The target is the bAvd-like domain-containing protein from a member of the Parcubacteria group: MIMENLDFQPSIIHKIYDFYKEMHKKIEKFPKTSRYSLGQKIENSILDLLETIYLANIQIKTLREPVLHKASAKCELVKILIRLAYDTGVIDNTSTYVSAQAKMQEIGKMLGGWIKYMRNAS
The starting binder is a nanobody, numbered sequentially along its chain: QVQLQESGGGLVQAGGSLRLSCAASGSIFSIVSMGWYRQAPGKLRELVAAIYALGRTEYADSVKGRFTISRDNAKNTVYLQMNSLKAEDTAVYYCNAEAFPGEEFGDYWGQGTQVTVSS

The two are predicted to dock like this:
């Protein structure tokens, strides 16, 4: 993201946005039977996470924490689905799996820090 | 990191107006919200006004209808227009940003600017 204007969009949104772009390319190469089942579920779950983070971002401070907890749960689901894709051989490249999980763990860590802030700031 | 610089404070007569400015620099695209807090001697720091994404705003009841928060995205600056000032508005006013410059979400503060309302 180009840092030219104050736009109130945190870097976590950018990270999820880029993760979707990367995963979409990988999922295009899934076997057809998995692409429209597990692949589609992974894509939709990443987009659900992005939506929930966006909703937290636009929320006033006192109402933000429940939305962040929902985002955290959606983040964990994405990790589970990626593991399922690896365990079933749909993702057969270990480097691809490890990279995807590392990016999701980074996003989860950011969410945890945001939730910790909300508890300490109230 | 996020740096905040306030300006526009001073002495003003009751009923008068004053405009505070807060210029943000550093990791400004990590900012989630900006706002103004104030602290009078012997009192706790209190929220005055905050501005969020999509232009959503929040005001303390004591300033509603008199104060307006706004932002100028091109200048990375947030303003507090203070009208119909009262003696009770006398305080140090602090600019605040909630920001995510790394993996930790936190508050960033300016050094404060004094507003004094004389009767």
């Amino acid at each position: 993201m180009i840092m030219e204007n104050l736009d109130f969009q945190p870097s976590i949104i950018h990270k999820i946005y880029d993760f979707y772009k990367e995963m979409h390319k990988k999922i295009e190469k899934f076997p057809k039977t998995s692409r429209y089942s597990l692949g589609q579920k992974i894509e939709n779950s990443i987009l659900d996470l992005l939506e929930t983070i966006y909703l937290a971002n636009i929320q006033i401070k006192t109402l933000r924490e429940p939305v962040l907890h929902k985002a955290s749960a959606k983040c964990e689901l994405v990790k589970i689905l990626i593991r399922l894709a690896y365990d079933t051989g749909v993702i057969d490249n270990t480097s691809t799996y490890v990279s995807a999980q590392a990016k999701m763990q980074e996003i989860g860590k950011m969410l945890g820090g945001w939730i910790k802030y909300m508890r300490n700031a109230s | 990191q996020v740096q905040l610089q306030e300006s526009g404070g001073g002495l003003v007569q009751a009923g008068g107006s004053l405009r505070l400015s807060c210029a943000a620099s550093g990791s400004i695209f990590s900012i989630v919200s900006m706002g103004w807090y104030r602290q009078a001697p012997g009192k706790l720091r209190e929220l005055v006004a905050a501005i969020y994404a999509l232009g959503r705003t929040e005001y303390a009841d004591s300033v509603k209808g008199r104060f307006t928060i706004s932002r100028d995205n091109a200048k990375n600056t947030v303003y507090l227009q203070m009208n119909s000032l009262k003696a009770e508005d006398t305080a140090v006013y602090y600019c605040n940003a909630e920001a995510f410059p790394g993996e930790e979400f936190g508050d960033y503060w300016g050094q404060g600017t004094q507003v004094t309302v004389s009767s």

All structures and all binding outcomes described here are calculated rather than measured, and whether any of these designs really binds is unknown.

The first candidate carries two substitutions in the starting nanobody, V32F and G106S. Val32, in CDR1, packs against Pro10 and Trp114 of the target, while Gly106, in CDR3, only grazes target Tyr117. Together the changes are predicted to be strongly damaging, and the starting nanobody remains the working design. The model no longer settles on a reliable placement, so no new contacts can be read for Phe32 or Ser106. A phenylalanine is much bulkier than valine and may crowd this spot, but the serine changes at the same time and the two effects cannot be separated.

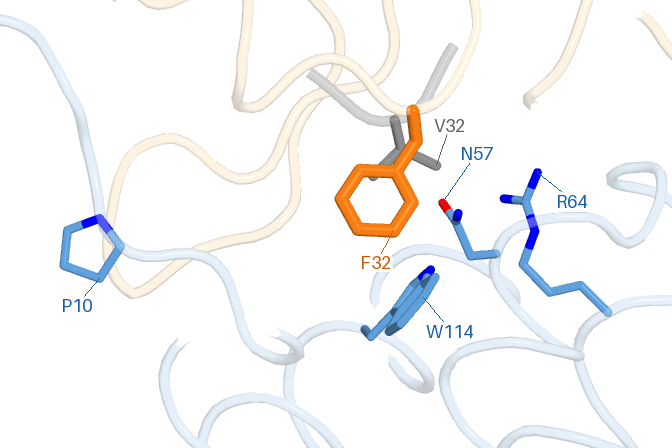
Close-up of V32F, with the old side chain in gray, the new one in orange and target residues Pro10, Asn57, Arg64 and Trp114 in blue. These views use one predicted model apiece and draw its polar contacts as dashes; only those that persist from model to model count as bonds in the text.

The second candidate combines R56F in CDR2 with E98L in CDR3. In the working design, Arg56 hydrogen-bonds to target Gln59 and packs on Ile60. Glu98 forms salt bridges with target Lys61 and Arg64, hydrogen-bonds to Tyr117, and packs on Lys61 and Tyr117. This pair underperforms badly in silico, so the working design stands. Its binding pose is too uncertain to show what either new side chain touches. Leucine cannot supply the negative charge that Glu98 places beside two positive residues, which probably matters, though R56F may contribute to the predicted loss as well.

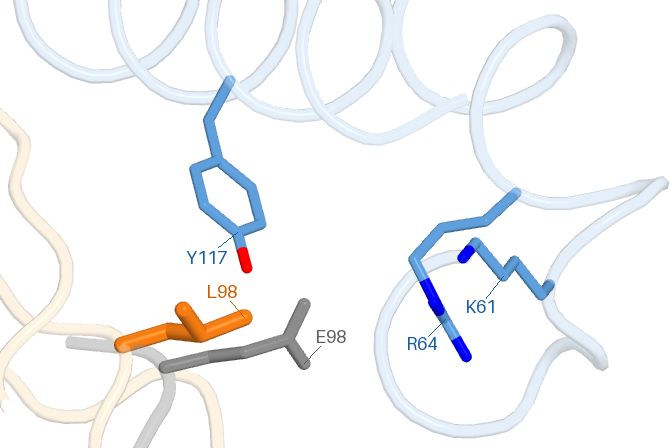
Close-up of E98L, with target residues Lys61, Arg64 and Tyr117.

The third candidate changes Glu98 alone, by E98Y. The residue being replaced is the one that pairs with target Lys61 and Arg64 and hydrogen-bonds to Tyr117. Tyrosine keeps a polar hydroxyl group and adds an aromatic ring, but it is uncharged at ordinary pH. By the model, this candidate is far less likely to bind, and the working design is unchanged. No dependable contacts emerge for Tyr98. The likely reason is the missing negative charge, which neither the ring nor the hydroxyl replaces.

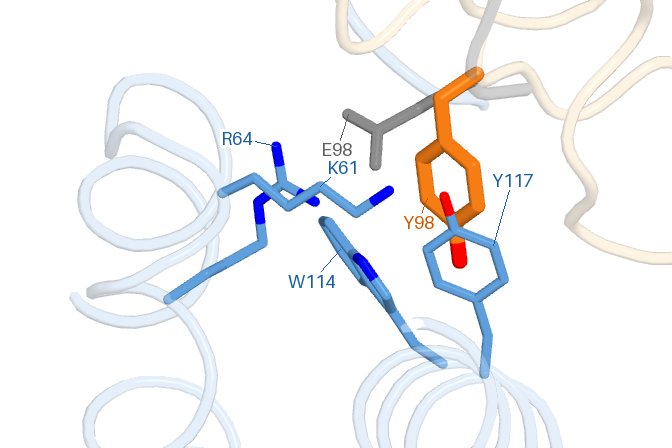
Close-up of E98Y, laid onto the earlier design's pose, with target residues Lys61, Arg64, Trp114 and Tyr117.

The fourth candidate is Y52E, in CDR2. Tyr52 lays its side chain against target Ile60 and uses it to hydrogen-bond to the backbone of Lys61. The substitution brings a large predicted loss, and Tyr52 is retained. The computed complex is not settled enough to assign contacts to Glu52. Glutamate has no aromatic ring to cover the nonpolar Ile60 and puts a charge there instead, which plausibly accounts for the result.

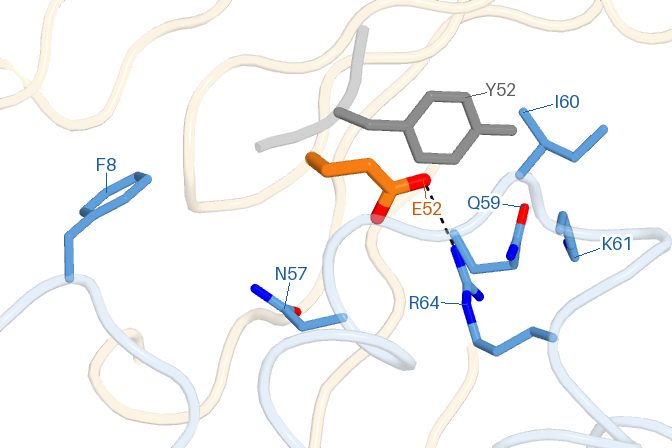
Close-up of Y52E, with target residues Phe8, Asn57, Gln59, Ile60, Lys61 and Arg64.

The fifth candidate pairs S33T in CDR1 with R56F in CDR2. Ser33 makes only slight contact with target Phe8, whereas Arg56 hydrogen-bonds to Gln59 and packs on Ile60. The combination is predicted to diminish binding severely, so neither change is carried forward. Once more the modelled placement is unreliable, leaving the contacts of Thr33 and Phe56 unknown. Phenylalanine could still cover Ile60 but cannot make the side-chain hydrogen bond to Gln59. That is a reasonable suspicion rather than a finding, because the threonine enters alongside it.

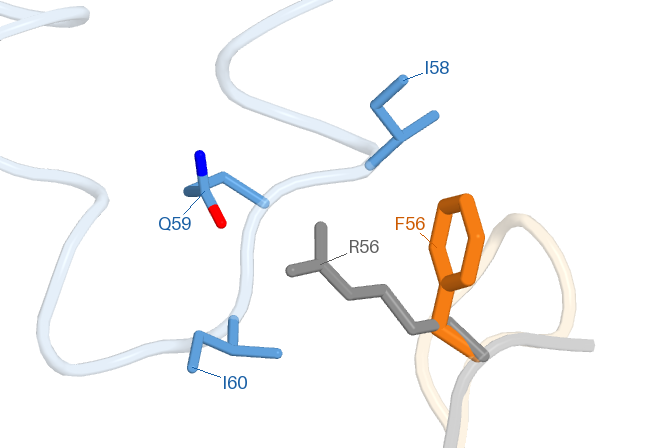
Close-up of R56F, laid onto the earlier design's pose, with target residues Ile58, Gln59 and Ile60.

The sixth candidate, S33R, tests position 33 by itself. The serine there is small and lies at the edge of contact with target Phe8; arginine is long and positively charged. The model rates this change as highly damaging, and Ser33 stays in the working design. Arg33 has no trustworthy contacts to report. A large charged side chain probably fits poorly where a small one sat beside an aromatic residue.

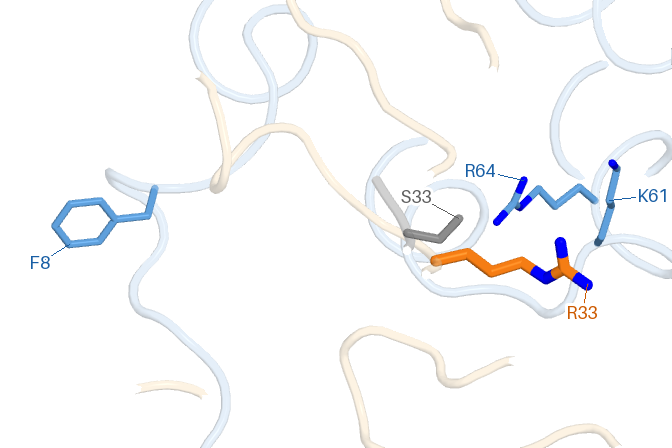
Close-up of S33R, with target residues Phe8, Lys61 and Arg64.

The seventh candidate makes two neighbouring CDR1 substitutions, I28T and F29S. Ile28 lightly touches target Leu6, and Phe29 has glancing contact with Met3, Gln9, Pro10 and Ser11. The pair is predicted to boost binding, and both changes enter the working design. The nanobody shifts on the target. Thr28 has no lasting contact and Ser29 only brushes Asp7, Phe8, Gln9 and Pro10, but elsewhere Glu58 now packs on Ile60 and the backbone of Phe100 gains hydrogen bonding with Ser11. Smaller, more polar side chains may let CDR1 sit differently and permit this shift, though the share owed to each substitution is unknown.

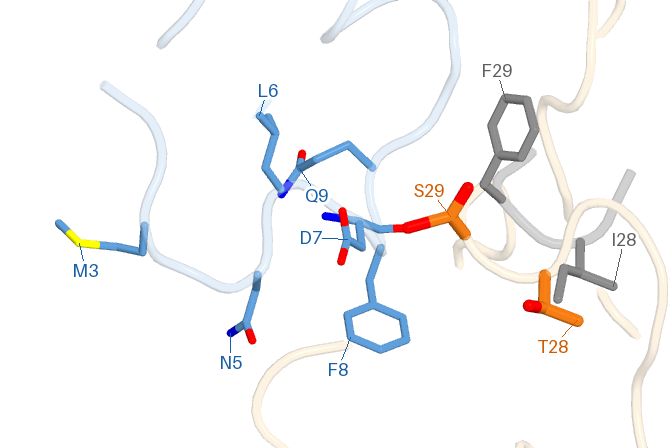
Close-up of I28T and F29S, with target residues Met3, Asn5, Leu6, Asp7, Phe8 and Gln9.

The eighth candidate applies V32I to this updated design, in which Val32 packs on target Pro10 and Asn57. Isoleucine is also nonpolar and only slightly larger. Even so, the candidate is predicted to be less favourable than the working design, which keeps its valine. Ile32 holds both contacts and adds Trp114, while Ile31, Met34 and Arg71 of the nanobody gain packing on Phe8. Against that, Glu58 loses its packing on Ile60 and Phe100 loses its backbone-to-backbone hydrogen bond with Ser11. The added bulk may be enough to disturb the arrangement, so more contact at position 32 itself does not bring a predicted gain.

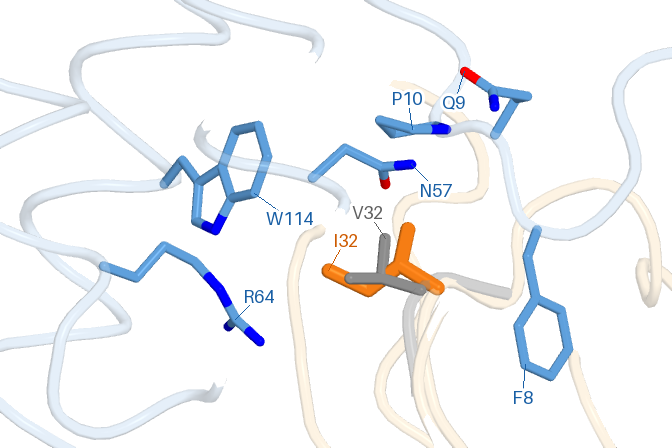
Close-up of V32I, with target residues Phe8, Gln9, Pro10, Asn57, Arg64 and Trp114.

The ninth candidate joins Y52R to E98K. Tyr52 now packs on target Ile60 and Lys61 and still hydrogen-bonds to the Lys61 backbone; Glu98 retains its salt bridges with Lys61 and Arg64 and its hydrogen bond to Tyr117. Both replacements are positively charged. In silico the pair falls far behind the working design and is not adopted. The model offers no secure position from which to read new contacts. Lysine at 98 would bring like charge towards Lys61 and Arg64, a probable source of repulsion, but the loss of Tyr52 could also be responsible.

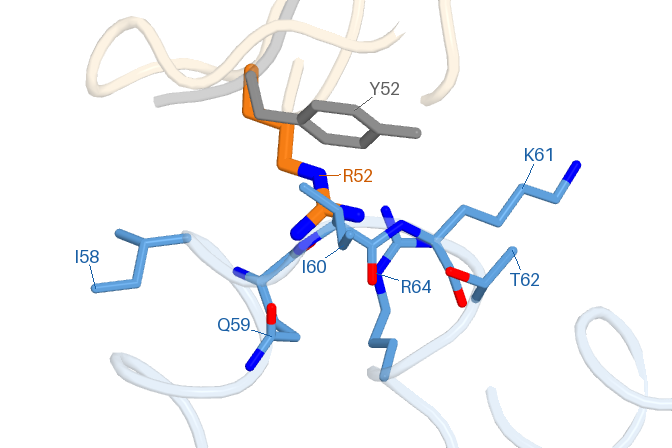
Close-up of Y52R, laid onto the earlier design's pose, with target residues Ile58, Gln59, Ile60, Lys61, Thr62 and Arg64.

The tenth candidate makes two conservative-looking changes, E58D in CDR2 and E98Q in CDR3. Glu58 packs on target Ile60, and Glu98 holds its charged contacts with Lys61 and Arg64 as well as its hydrogen bond to Tyr117. Aspartate keeps the charge but is shorter; glutamine keeps nearly the same size but is neutral. The outcome is a large predicted loss, and the working design does not change. Neither new residue can be placed with confidence. The lost charge at position 98 is a likely contributor, although the shorter side chain at 58 cannot be excluded.

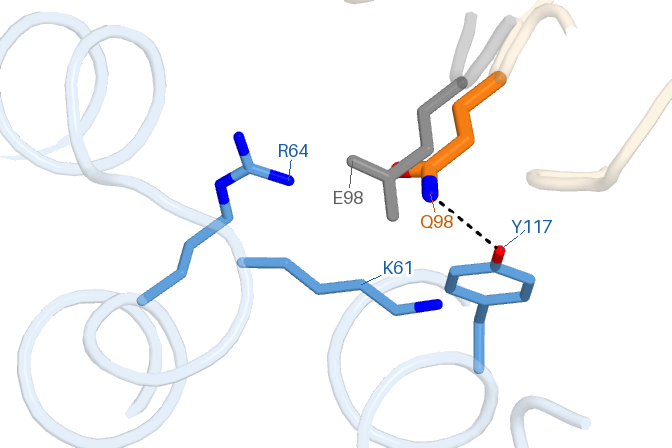
Close-up of E98Q, with target residues Lys61, Arg64 and Tyr117.

The eleventh candidate is E98A alone, which removes most of the side chain that engages Lys61, Arg64 and Tyr117 of the target. It is predicted to be far worse than the working design, so Glu98 is kept. Here new contacts can be read: Ala98 just reaches Tyr117, and the nanobody shifts. Ile31 gains packing on Leu6 and Phe8, and Met34 on Phe8, but Val32 loses Asn57 and Tyr52 loses both its packing on Lys61 and its hydrogen bond to that residue's backbone. Alanine has no charge to offer Lys61 and Arg64, and the extra nonpolar packing does not appear to compensate.

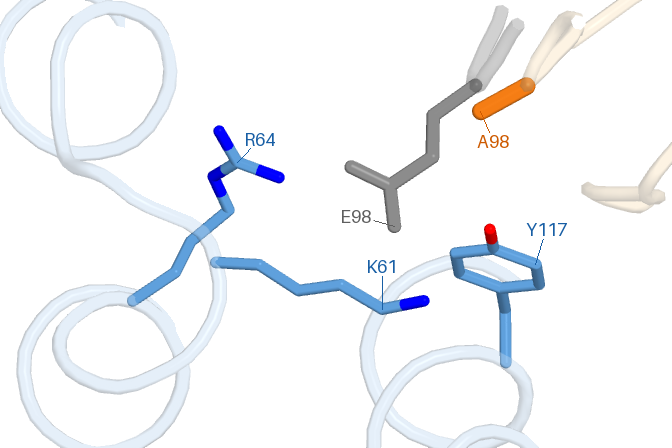
Close-up of E98A, with target residues Lys61, Arg64 and Tyr117.

The twelfth candidate is F105L, in CDR3. Phe105 packs on target Trp114 and Tyr117, and leucine is nonpolar too but lacks the ring. The model predicts much weaker binding, and Phe105 remains. Leu105 still packs on the same two residues, yet the pose moves: Ile31, Met34 and Arg71 gain packing on Phe8, while Val32 loses Asn57 and Phe100 loses its backbone hydrogen bonding with Ser11. An aromatic ring may suit the two aromatic target residues better, but the contacts alone do not fully explain so large a drop.

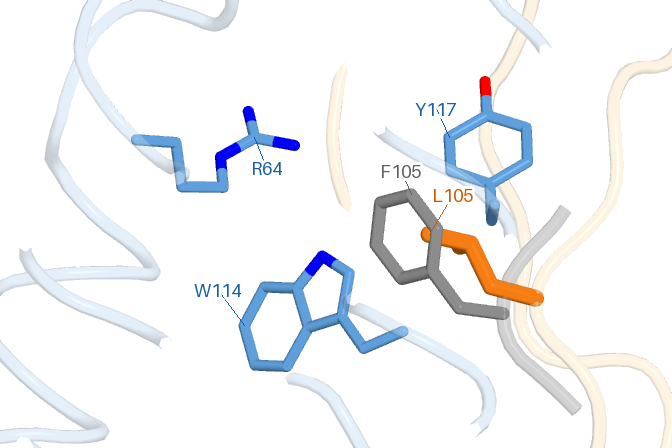
Close-up of F105L, with target residues Arg64, Trp114 and Tyr117.

The thirteenth candidate is A53V, in CDR2. Ala53 is small and packs on target Ile58; valine is also nonpolar but larger. This substitution is predicted to be advantageous and joins I28T and F29S in the working design. Val53 packs on Met1 and Phe8 instead of Ile58. Nearby, Val32 gains packing on Phe8, and Tyr52 gains Gln59 while giving up its packing on Lys61. The extra nonpolar surface probably suits the nonpolar side chains of Met1 and Phe8.

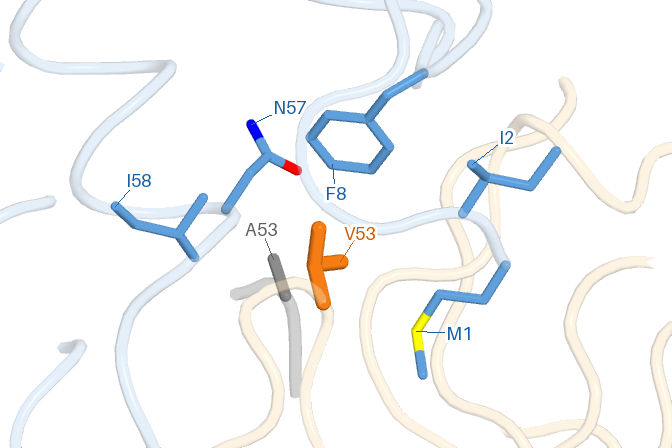
Close-up of A53V, with target residues Met1, Ile2, Phe8, Asn57 and Ile58.

The fourteenth candidate returns to position 52 with Y52V. In the updated design, Tyr52 packs on target Gln59 and Ile60 and keeps its side-chain hydrogen bond to the Lys61 backbone. Valine is nonpolar but smaller, with no ring or hydroxyl. It is predicted to be severely damaging, and the working design retains tyrosine. The contacts of Val52 cannot be resolved. Nonpolar character alone seems insufficient here, probably because valine can neither make that hydrogen bond nor spread an aromatic surface over Ile60.

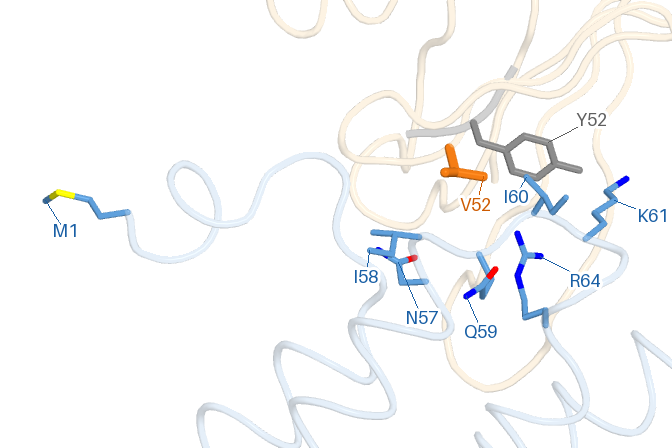
Close-up of Y52V, with target residues Met1, Asn57, Ile58, Gln59, Ile60, Lys61 and Arg64.

The fifteenth candidate is F105K, replacing the ring that packs on target Trp114 and Tyr117 with a flexible, positively charged chain. By the model it is much less likely to bind than the working design, which is left as it was. No clear location for Lys105 emerges. Lysine lacks the aromatic surface of phenylalanine and carries a charge into a largely aromatic contact, a plausible reason for the loss.

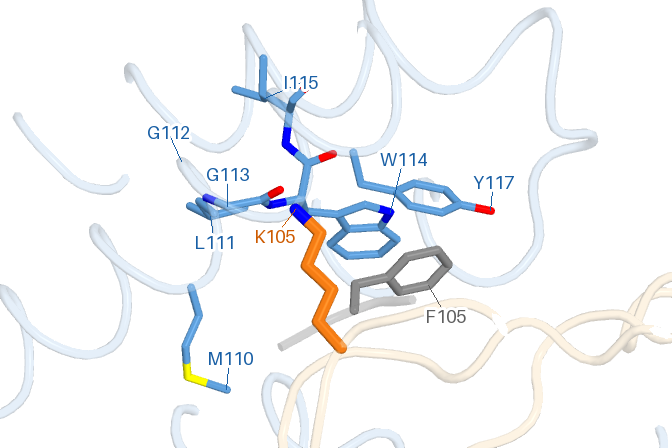
Close-up of F105K, laid onto the earlier design's pose, with target residues Met110, Leu111, Gly112, Gly113, Trp114, Ile115 and Tyr117.

The best design overall is therefore the one carrying I28T, F29S and A53V, which is predicted to outperform the starting nanobody by a large margin: QVQLQESGGGLVQAGGSLRLSCAASGSTSSIVSMGWYRQAPGKLRELVAAIYVLGRTEYADSVKGRFTISRDNAKNTVYLQMNSLKAEDTAVYYCNAEAFPGEEFGDYWGQGTQVTVSS

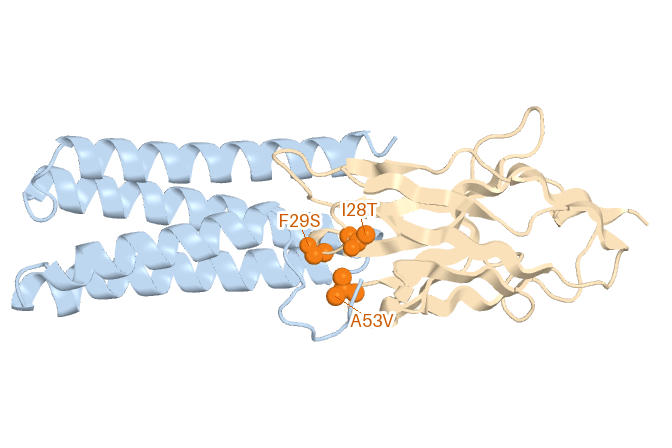
The whole final complex, with the target in pale blue, the nanobody in pale orange and the side chains that differ from the start shown as orange spheres.

Taken together, the predictions favor a binder that meets this target with one well-placed negative charge and several fitted nonpolar or aromatic side chains. Position 98 calls for glutamate, facing target Lys61, Arg64 and Tyr117: tyrosine and alanine each fail there alone, and leucine, lysine and glutamine fail in combinations. Position 52 favors tyrosine, which covers Gln59 and Ile60 and hydrogen-bonds to the Lys61 backbone; glutamate and valine are poor substitutes, as is arginine when paired with E98K. Position 105 favors phenylalanine against Trp114 and Tyr117, over both leucine and lysine.

In CDR1, valine is the best choice tried at position 32, and added bulk there is best avoided, although the phenylalanine result is clouded by G106S. Position 33 should not take arginine, and serine is the safer choice. Threonine at 28 and serine at 29 are favored as a pair. In CDR2, valine at 53 suits Met1 and Phe8 better than alanine. Keeping Arg56, with its hydrogen bond to Gln59, and Glu58 is prudent, but their replacements were tried only alongside other changes. Phe100, which packs on Pro10, Ile12, Met110 and Trp114, and Asp107, which hydrogen-bonds to Tyr117, also belong to the predicted interface, though no substitution tests how much either matters.